# Side-chain replacements in a minibinder against a flavin reductase family protein

The target was a flavin reductase family protein.

Target sequence: MLDRLPVETGQQVPDFRLVMRQLAAGVSVVTASTEMDRSGFTATSVISLSVEPPRLLVSINQQSSTLDLIRRSGEFSVSFLSSAQEHIAENFAGRSGLDGARRFESGSWLPMSGTGHALEGALANMGCVVEEMIERHDHVLTIGRVAWSDTRNGQPLVHWNRKFG

Starting binder sequence: SLRPYFKAYKLFTPEQKAAFEKLRNKAYIAYRKAGLTPKDAFKQAFTEAYDAVAKKNGLKTFGELTQ

Folding the sequences together gives this model.
Amino acid sequence: MLDRLPVETGQQVPDFRLVMRQLAAGVSVVTASTEMDRSGFTATSVISLSVEPPRLLVSINQQSSTLDLIRRSGEFSVSFLSSAQEHIAENFAGRSGLDGARRFESGSWLPMSGTGHALEGALANMGCVVEEMIERHDHVLTIGRVAWSDTRNGQPLVHWNRKFG
Amino acid sequence: SLRPYFKAYKLFTPEQKAAFEKLRNKAYIAYRKAGLTPKDAFKQAFTEAYDAVAKKNGLKTFGELTQ
Repeated sequence: MLDRLPVETGQQVPDFRLVMRQLAAGVSVVTASTEMDRSGFTATSVISLSVEPPRLLVSINQQSSTLDLIRRSGEFSVSFLSSAQEHIAENFAGRSGLDGARRFESGSWLPMSGTGHALEGALANMGCVVEEMIERHDHVLTIGRVAWSDTRNGQPLVHWNRKFG
Repeated sequence: SLRPYFKAYKLFTPEQKAAFEKLRNKAYIAYRKAGLTPKDAFKQAFTEAYDAVAKKNGLKTFGELTQ
């Protein structure tokens, strides 16, 4: 009977991050606010969960400051970015060095729900009420009921292979 | 459609936007506690706060802009 190979020599698998680079995804910004603060992050993790009634699922890192605001308010907003809004995606992904409320310095943002903002020029804006938050490892699966929405025609911003386009 | 809201909001100066947001946030929370849906609370709080700032500054109300 052959001995099993050591993990480091016989059980190496491709780096999961490298594999995930091949998943093309639409780019969104998830935002939340309280009376005192606002935050948001760039997401490729927004999923349609149901249509009737309309629900979204968003996977959010436990370390996210936006998650804290969502927990406190019970609401959040989602903006689907257009291809003209790459610089906004970069700001909210932390690539521009801005953090917290300063990320809102680019783009025109309208207070939408008491906890989030709508982005002018986005392909869609949705105001959501949290229905469920499920802690799993280093993320929280956040389910929101879409309370209202608006949309416009245009070309989506897409993330693939670590690039926006 | 959010277009009329964006259009109206852009007419405010930065100072007027700050005053509006403070009033709107307070009204939104109150309407949600009173049982309004998020959509209705948004619409009511926006109009109330917008009109308060507009009137104080000699500007058209939201209803006047959307007629």

However plausible they seem, the structures and binding effects described here were all computed, not measured.

## Candidate 1: position 42

According to the structural model, tyrosine in place of the binder's Phe42 greatly decreased binding. In the parent sequence, meaning the best design so far, this helix 3 residue rested against the target's Met112 and Trp148. The variant could not be placed reliably on the target. Tyrosine adds only a hydroxyl, so burying a polar group here may have been costly.

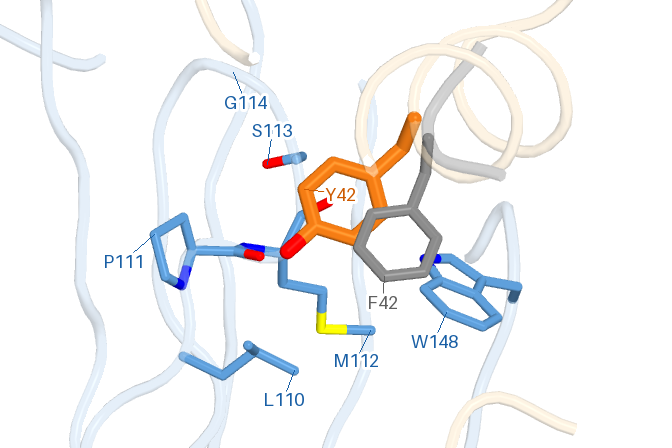
Tyrosine (orange) in place of Phe42 (gray), overlaid on the parent's pose, with target residues including Met112 and Trp148 in blue. The close-ups each come from a single predicted structure, whose polar contacts are dashed; the description keeps to bonds found in a majority of the models.

## Candidate 2: position 6

With serine in place of Phe6, the complex was predicted to form less readily. From helix 1, the phenylalanine ring had covered the target's Leu110, Ala118, Leu119 and Glu120. No dependable bound structure emerged with serine, which was probably too small and polar for that patch.

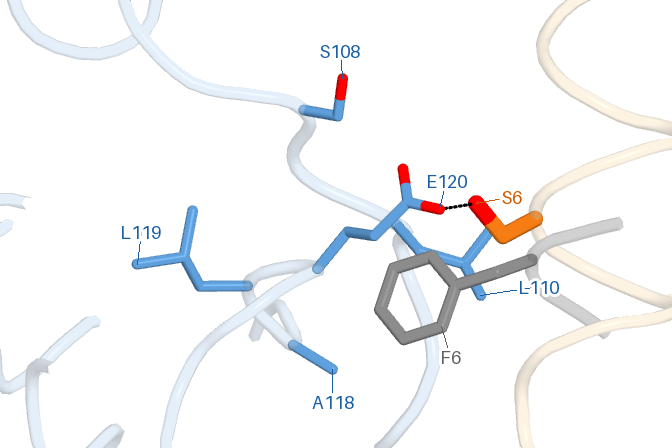
Serine in place of Phe6, near target Leu110, Ala118, Leu119 and Glu120.

## Candidate 3: position 1

Between the parent sequence and a variant with lysine in place of Ser1, the better predicted binder was the parent. Ser1, in the loop at the start of the chain, had only grazed the target's Asp150. The variant's placement was uncertain, and so faint a contact did not explain the loss.

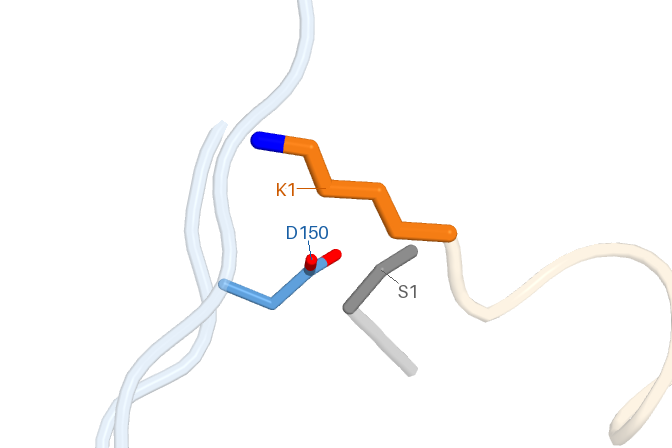
Lysine in place of Ser1, near target Asp150.

## Candidate 4: position 42

Methionine in place of Phe42 led to a large loss of predicted affinity. No convincing arrangement replaced the ring's packing against target Met112 and Trp148. Methionine is also hydrophobic, so this result and the tyrosine one suggested a need for a side chain both flat and nonpolar.

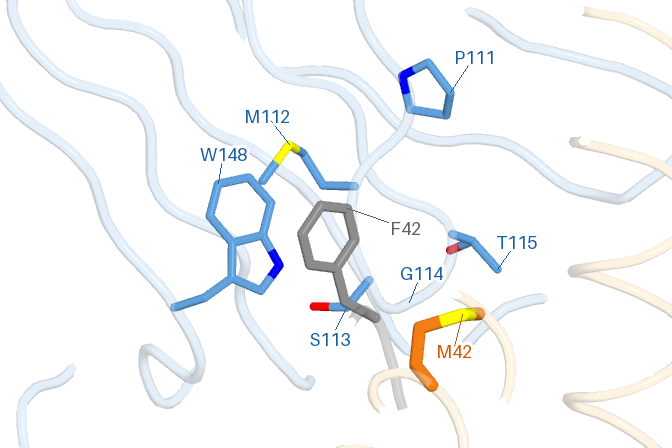
Methionine in place of Phe42, with target Met112, Ser113 and Trp148.

## Candidate 5: position 6

With tryptophan in place of Phe6, binding was expected to be poorer. The larger ring kept phenylalanine's partners and also reached target Ser108 and Trp109, while the binder's Ile29 lost contact with target Glu35. The extra bulk may have shifted how the binder sat, offsetting the wider coverage.

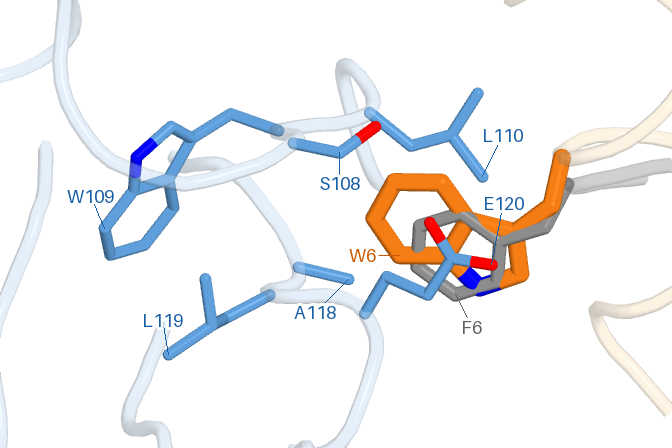
Tryptophan in place of Phe6, among target Ser108, Trp109, Leu110 and Glu120.

## Candidate 6: position 28

In the predictions, leucine in place of Tyr28 appeared to compromise binding severely. This helix 2 tyrosine had hydrogen-bonded to target Glu75 and lain against Glu75, Ser113 and Gly114. Leucine offers neither the hydroxyl nor the flat ring, which may be why the variant found no well-defined position.

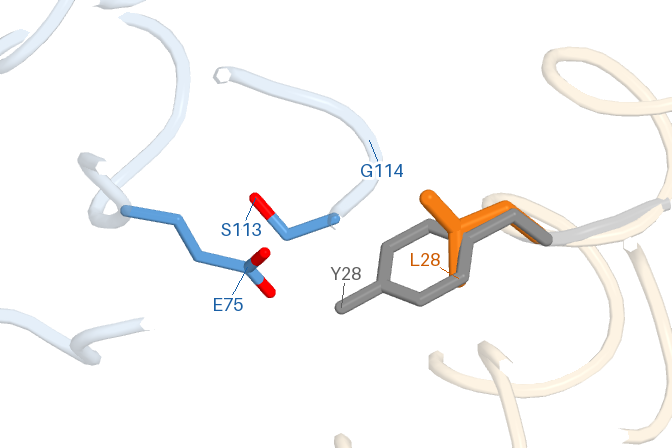
Leucine in place of Tyr28, overlaid on the parent's pose, with target Glu75, Ser113 and Gly114.

## Candidate 7: positions 2 and 6

Isoleucine in place of Leu2, together with methionine in place of Phe6, sharply decreased modelled binding. Leu2, on helix 1, had touched target Met112, Trp148 and Asp150, with a backbone hydrogen bond to the last, while Phe6 covered the patch around target Leu110. The variant had no trustworthy pose, and neither replacement could be blamed separately.

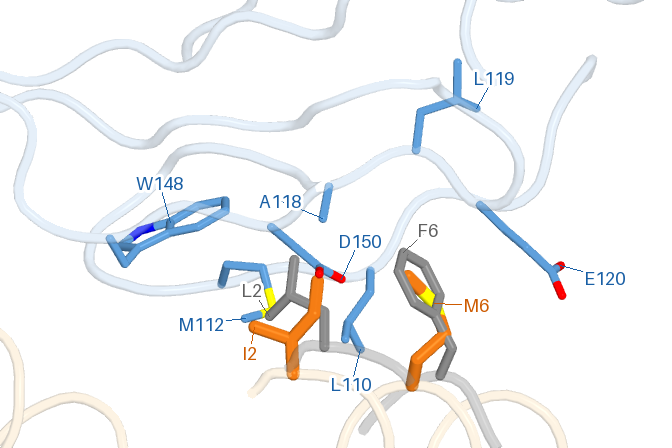
Isoleucine in place of Leu2 and methionine in place of Phe6, near target Leu110, Met112, Trp148 and Asp150.

## Candidate 8: position 2

With glutamine in place of Leu2, the complex was predicted to form far less readily, and its geometry became uncertain. Glutamine could in principle keep the backbone hydrogen bond to target Asp150. The likelier problem was a polar amide where leucine had met the target's nonpolar Met112 and Trp148.

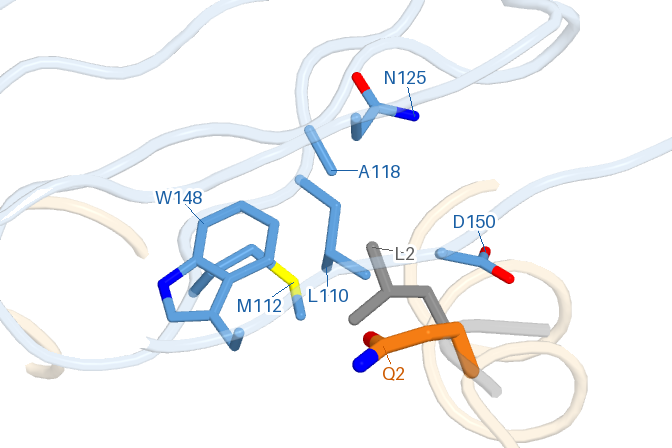
Glutamine in place of Leu2, beside target Met112, Trp148 and Asp150.

## Candidate 9: position 10

Of the parent sequence and a variant with glutamate in place of Lys10, neither was clearly the better predicted binder, so the parent stayed. The helix 1 lysine had formed a salt bridge with target Glu120. Glutamate put a like charge near that residue but hydrogen-bonded to target Ser108, which perhaps compensated.

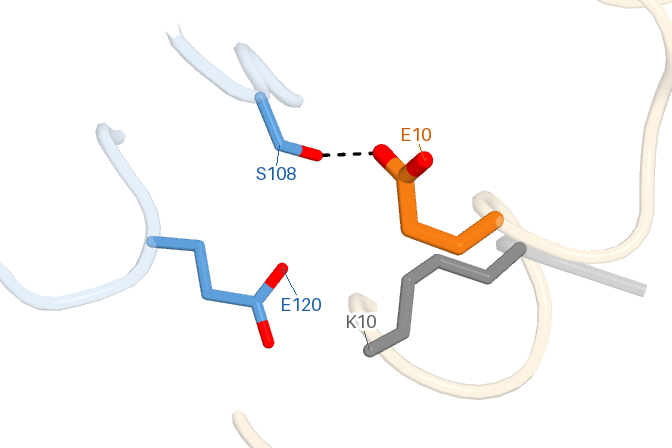
Glutamate in place of Lys10, with target Ser108 and Glu120.

## Candidate 10: position 39

Glutamine in place of Lys39 brought a gain in predicted affinity, and this variant became the parent sequence. Both side chains leaned on target Trp148 from helix 3, while elsewhere the binder's Lys10 stopped packing against target Glu120. These contacts did not account for the gain, although shedding a positive charge may have helped.

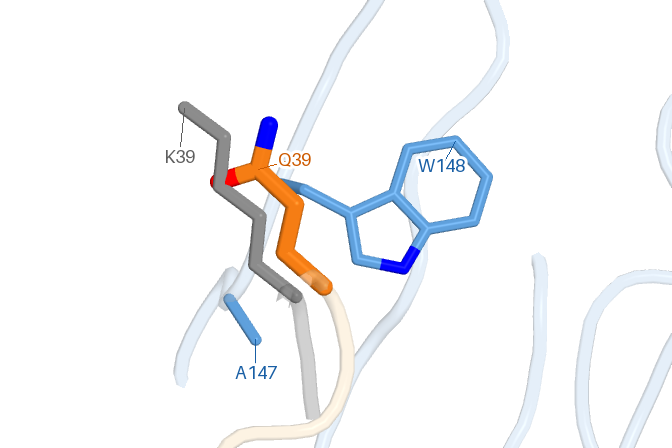
Glutamine in place of Lys39, beside target Ala147 and Trp148.

## Candidate 11: position 39

With glutamate in place of Gln39, binding was expected to be comparable, and glutamine was retained. Contact with target Trp148 persisted. Since amide and acid served about equally, the earlier gain plausibly came from removing lysine's charge or length.

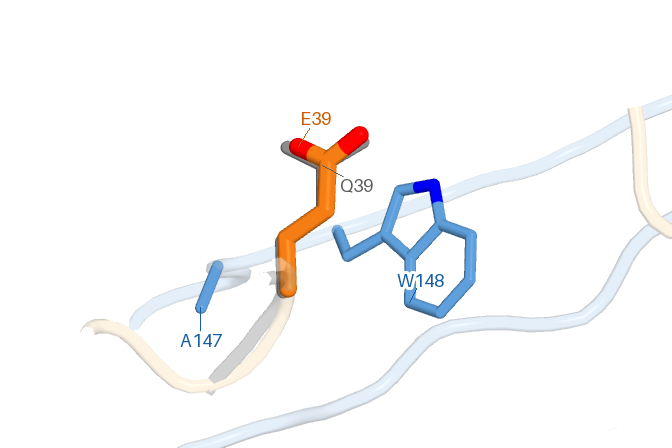
Glutamate in place of Gln39, beside target Ala147 and Trp148.

## Candidate 12: position 24

Glutamine in place of Arg24 appeared to boost computed binding greatly and was carried forward. On helix 2, arginine had touched target Pro111 and hydrogen-bonded to the backbone of target Ser113. Glutamine kept the packing and bonded both to Ser113 and to the backbone of Pro111, although the binder's Leu2 lost contact with target Trp148. An amide can both donate and accept hydrogen bonds, which probably suited this stretch of strand.

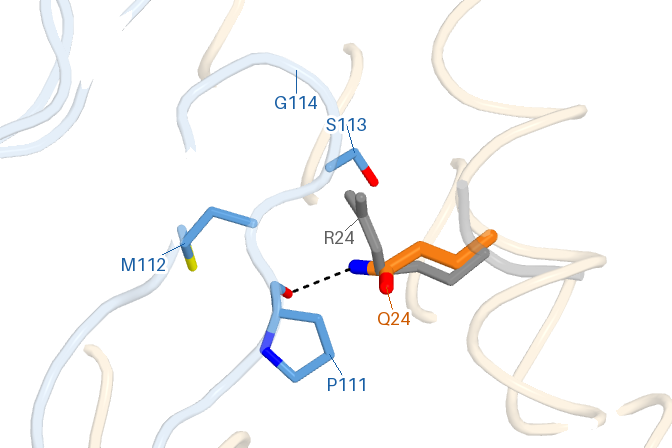
Glutamine in place of Arg24, along target Pro111, Met112, Ser113 and Gly114.

## Candidate 13: position 6

According to the model, leucine in place of Phe6 decreased binding. Leucine still reached target Leu110 and Glu120, but no longer Ala118 or Leu119. New contacts from the binder's Leu2 to target Leu110 and Trp148 apparently did not make up the difference. With serine, leucine and tryptophan all predicted to be poorer, phenylalanine seemed the closest fit in size and shape.

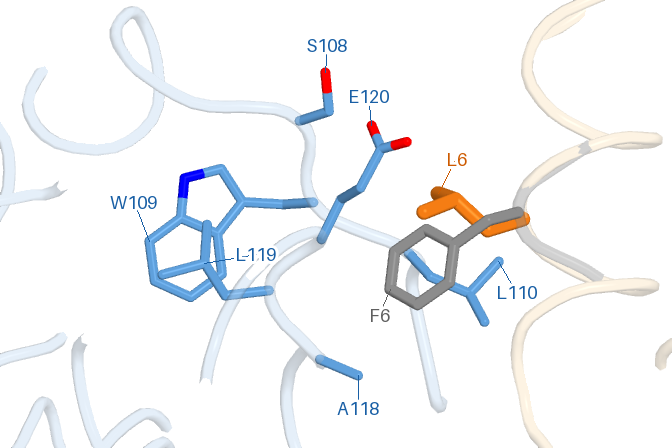
Leucine in place of Phe6, with target Leu110, Ala118, Leu119 and Glu120.

## Candidate 14: positions 24 and 38

With alanine in place of Gln24 and leucine in place of Pro38, the complex was predicted to form much less readily. Alanine gave up glutamine's contacts with target Pro111 and Ser113. On helix 3, leucine kept proline's contact with target Ala147 and added Val129 and Trp148; the binder's Leu2 also regained that tryptophan. The lost hydrogen bonds were a plausible cause, but removing proline could also have mattered.

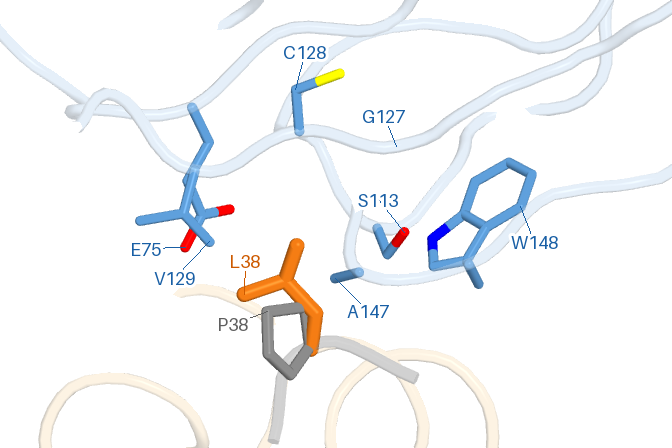
Leucine in place of Pro38, near target Val129, Ala147 and Trp148.

## Candidate 15: position 2

Between the parent sequence and a variant with tyrosine in place of Leu2, the parent was the better predicted binder. By now leucine contacted only target Asp150. Tyrosine preserved that contact, including the backbone hydrogen bond, and also reached target Met112 and Trp148, so the contacts left the decline unexplained.

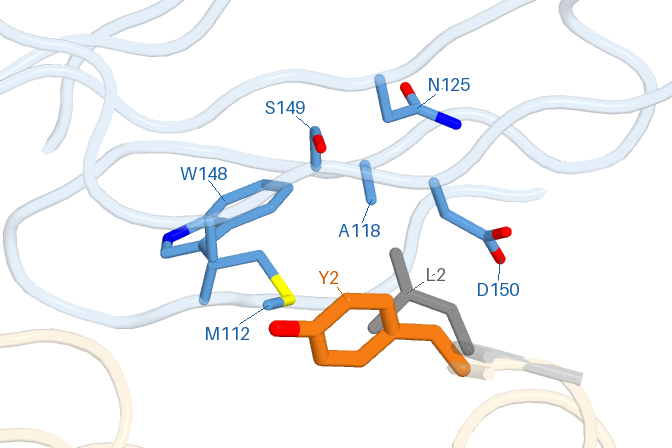
Tyrosine in place of Leu2, with target Met112, Trp148 and Asp150.

## Candidate 16: position 32

Threonine in place of Arg32 produced a large drop in predicted affinity. The helix 2 arginine had formed a salt bridge with target Glu75, whereas the short, neutral threonine made no lasting contact. The binder's Tyr28 also lost its hold on Glu75, and its Ile29 parted from target Glu35. The salt bridge may therefore have steadied this whole part of the helix.

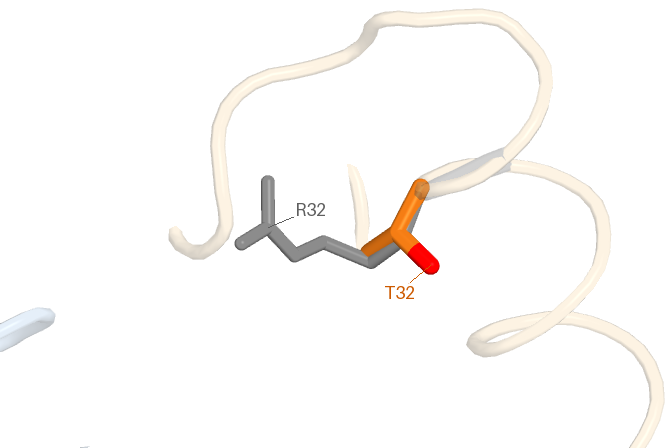
Threonine in place of Arg32, with the parent binder overlaid on the new pose and no target residue near enough to draw.

## Candidate 17: positions 29 and 66

With alanine in place of Ile29 and isoleucine in place of Thr66, binding was expected to be better, and both entered the parent sequence. Alanine, on helix 2, dropped the contact with target Glu35, while position 66, on helix 4, had no persistent target contact before or after. The binder's Tyr28 gained a hydrogen bond to target Thr115. That bond may have contributed, but neither replacement was tested alone.

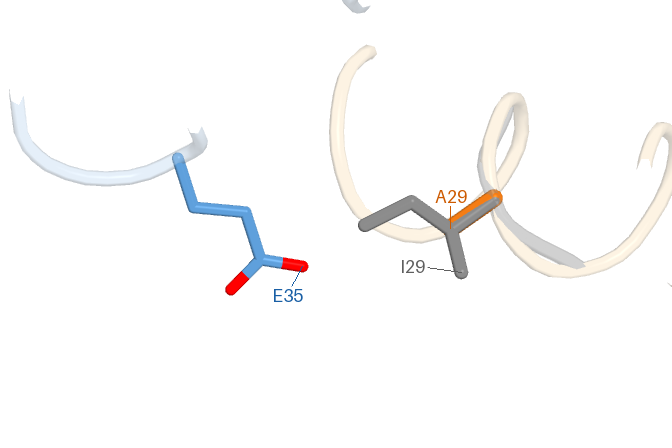
Alanine in place of Ile29, with target Glu35.

## Candidate 18: positions 10 and 39

Asparagine in place of Lys10, combined with glutamate in place of Gln39, appeared neutral in the predictions, and neither was kept. Asparagine exchanged the salt bridge to target Glu120 for a hydrogen bond, and glutamate stayed against target Trp148. This agreed with the tolerance seen in candidates 9 and 11.

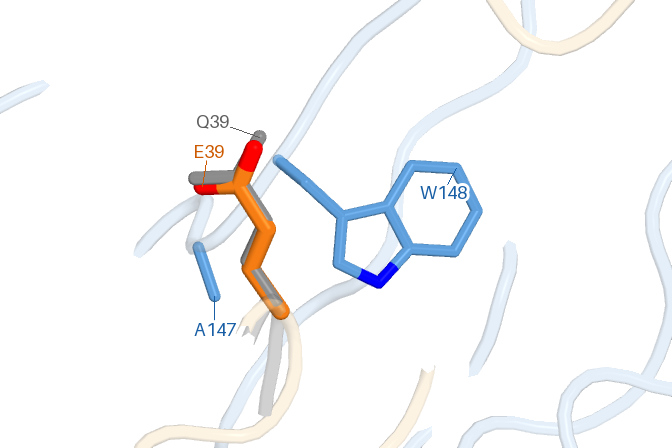
Glutamate in place of Gln39, near target Ala147 and Trp148.

## Candidate 19: position 24

Phenylalanine in place of Gln24 greatly decreased modelled binding. The ring touched target Pro111 but could not reproduce glutamine's hydrogen bonds. The binder's Asn25 and Tyr28 also lost bonds to target Ser113 and Thr115, respectively, and its Pro38 left target Val129. Gains elsewhere, including a salt bridge from binder Glu21 to target Arg38, were not enough, suggesting that hydrogen bonding mattered more here than bulk.

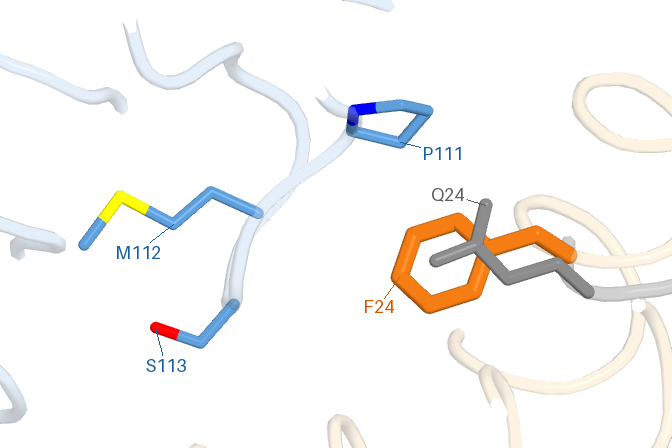
Phenylalanine in place of Gln24, along target Pro111, Met112 and Ser113.

## The final design

Candidate 17 was the best overall and was predicted to bind far better than the starting design. It carried glutamine in place of both Arg24 and Lys39, alanine in place of Ile29, and isoleucine in place of Thr66.

Final binder sequence: SLRPYFKAYKLFTPEQKAAFEKLQNKAYAAYRKAGLTPQDAFKQAFTEAYDAVAKKNGLKTFGELIQ

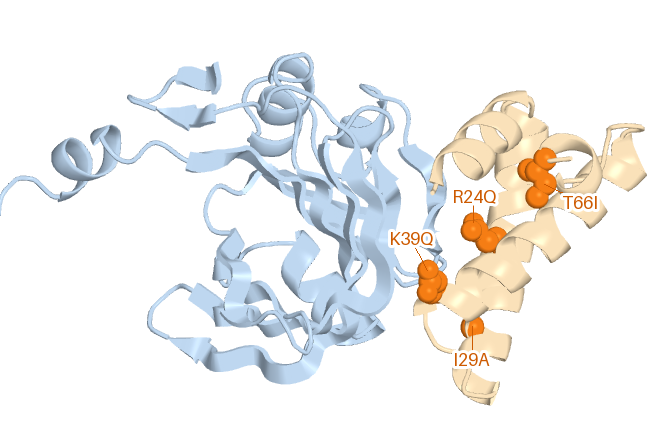
The final complex, with the target in pale blue, the binder in pale orange and the side chains that differ from the start as orange spheres.

## What this target wants from a binder

The predictions favored closely fitted nonpolar side chains on the binder: Phe6 over target Leu110, Ala118 and Leu119, Phe42 against target Met112, and Leu2 beside target Asp150. Along helix 2 they favored specific polar partners: Gln24 bonding to target Pro111 and Ser113, Tyr28 bonding to target Glu75 and Thr115, and Arg32 pairing with the same glutamate.

Binder position 39, against target Trp148, did better with glutamine than with lysine and accepted glutamate about equally. Binder position 10 tolerated positive, neutral and negative polar side chains.

The predictions argued against resizing the ring at binder position 6, hydroxylating or removing the ring at 42, and stripping the polar contacts from 24, 28 or 32. They also gave no reason to add bulk merely to touch more of the target, since tryptophan at 6 and tyrosine at 2 both widened their contacts yet lowered predicted binding.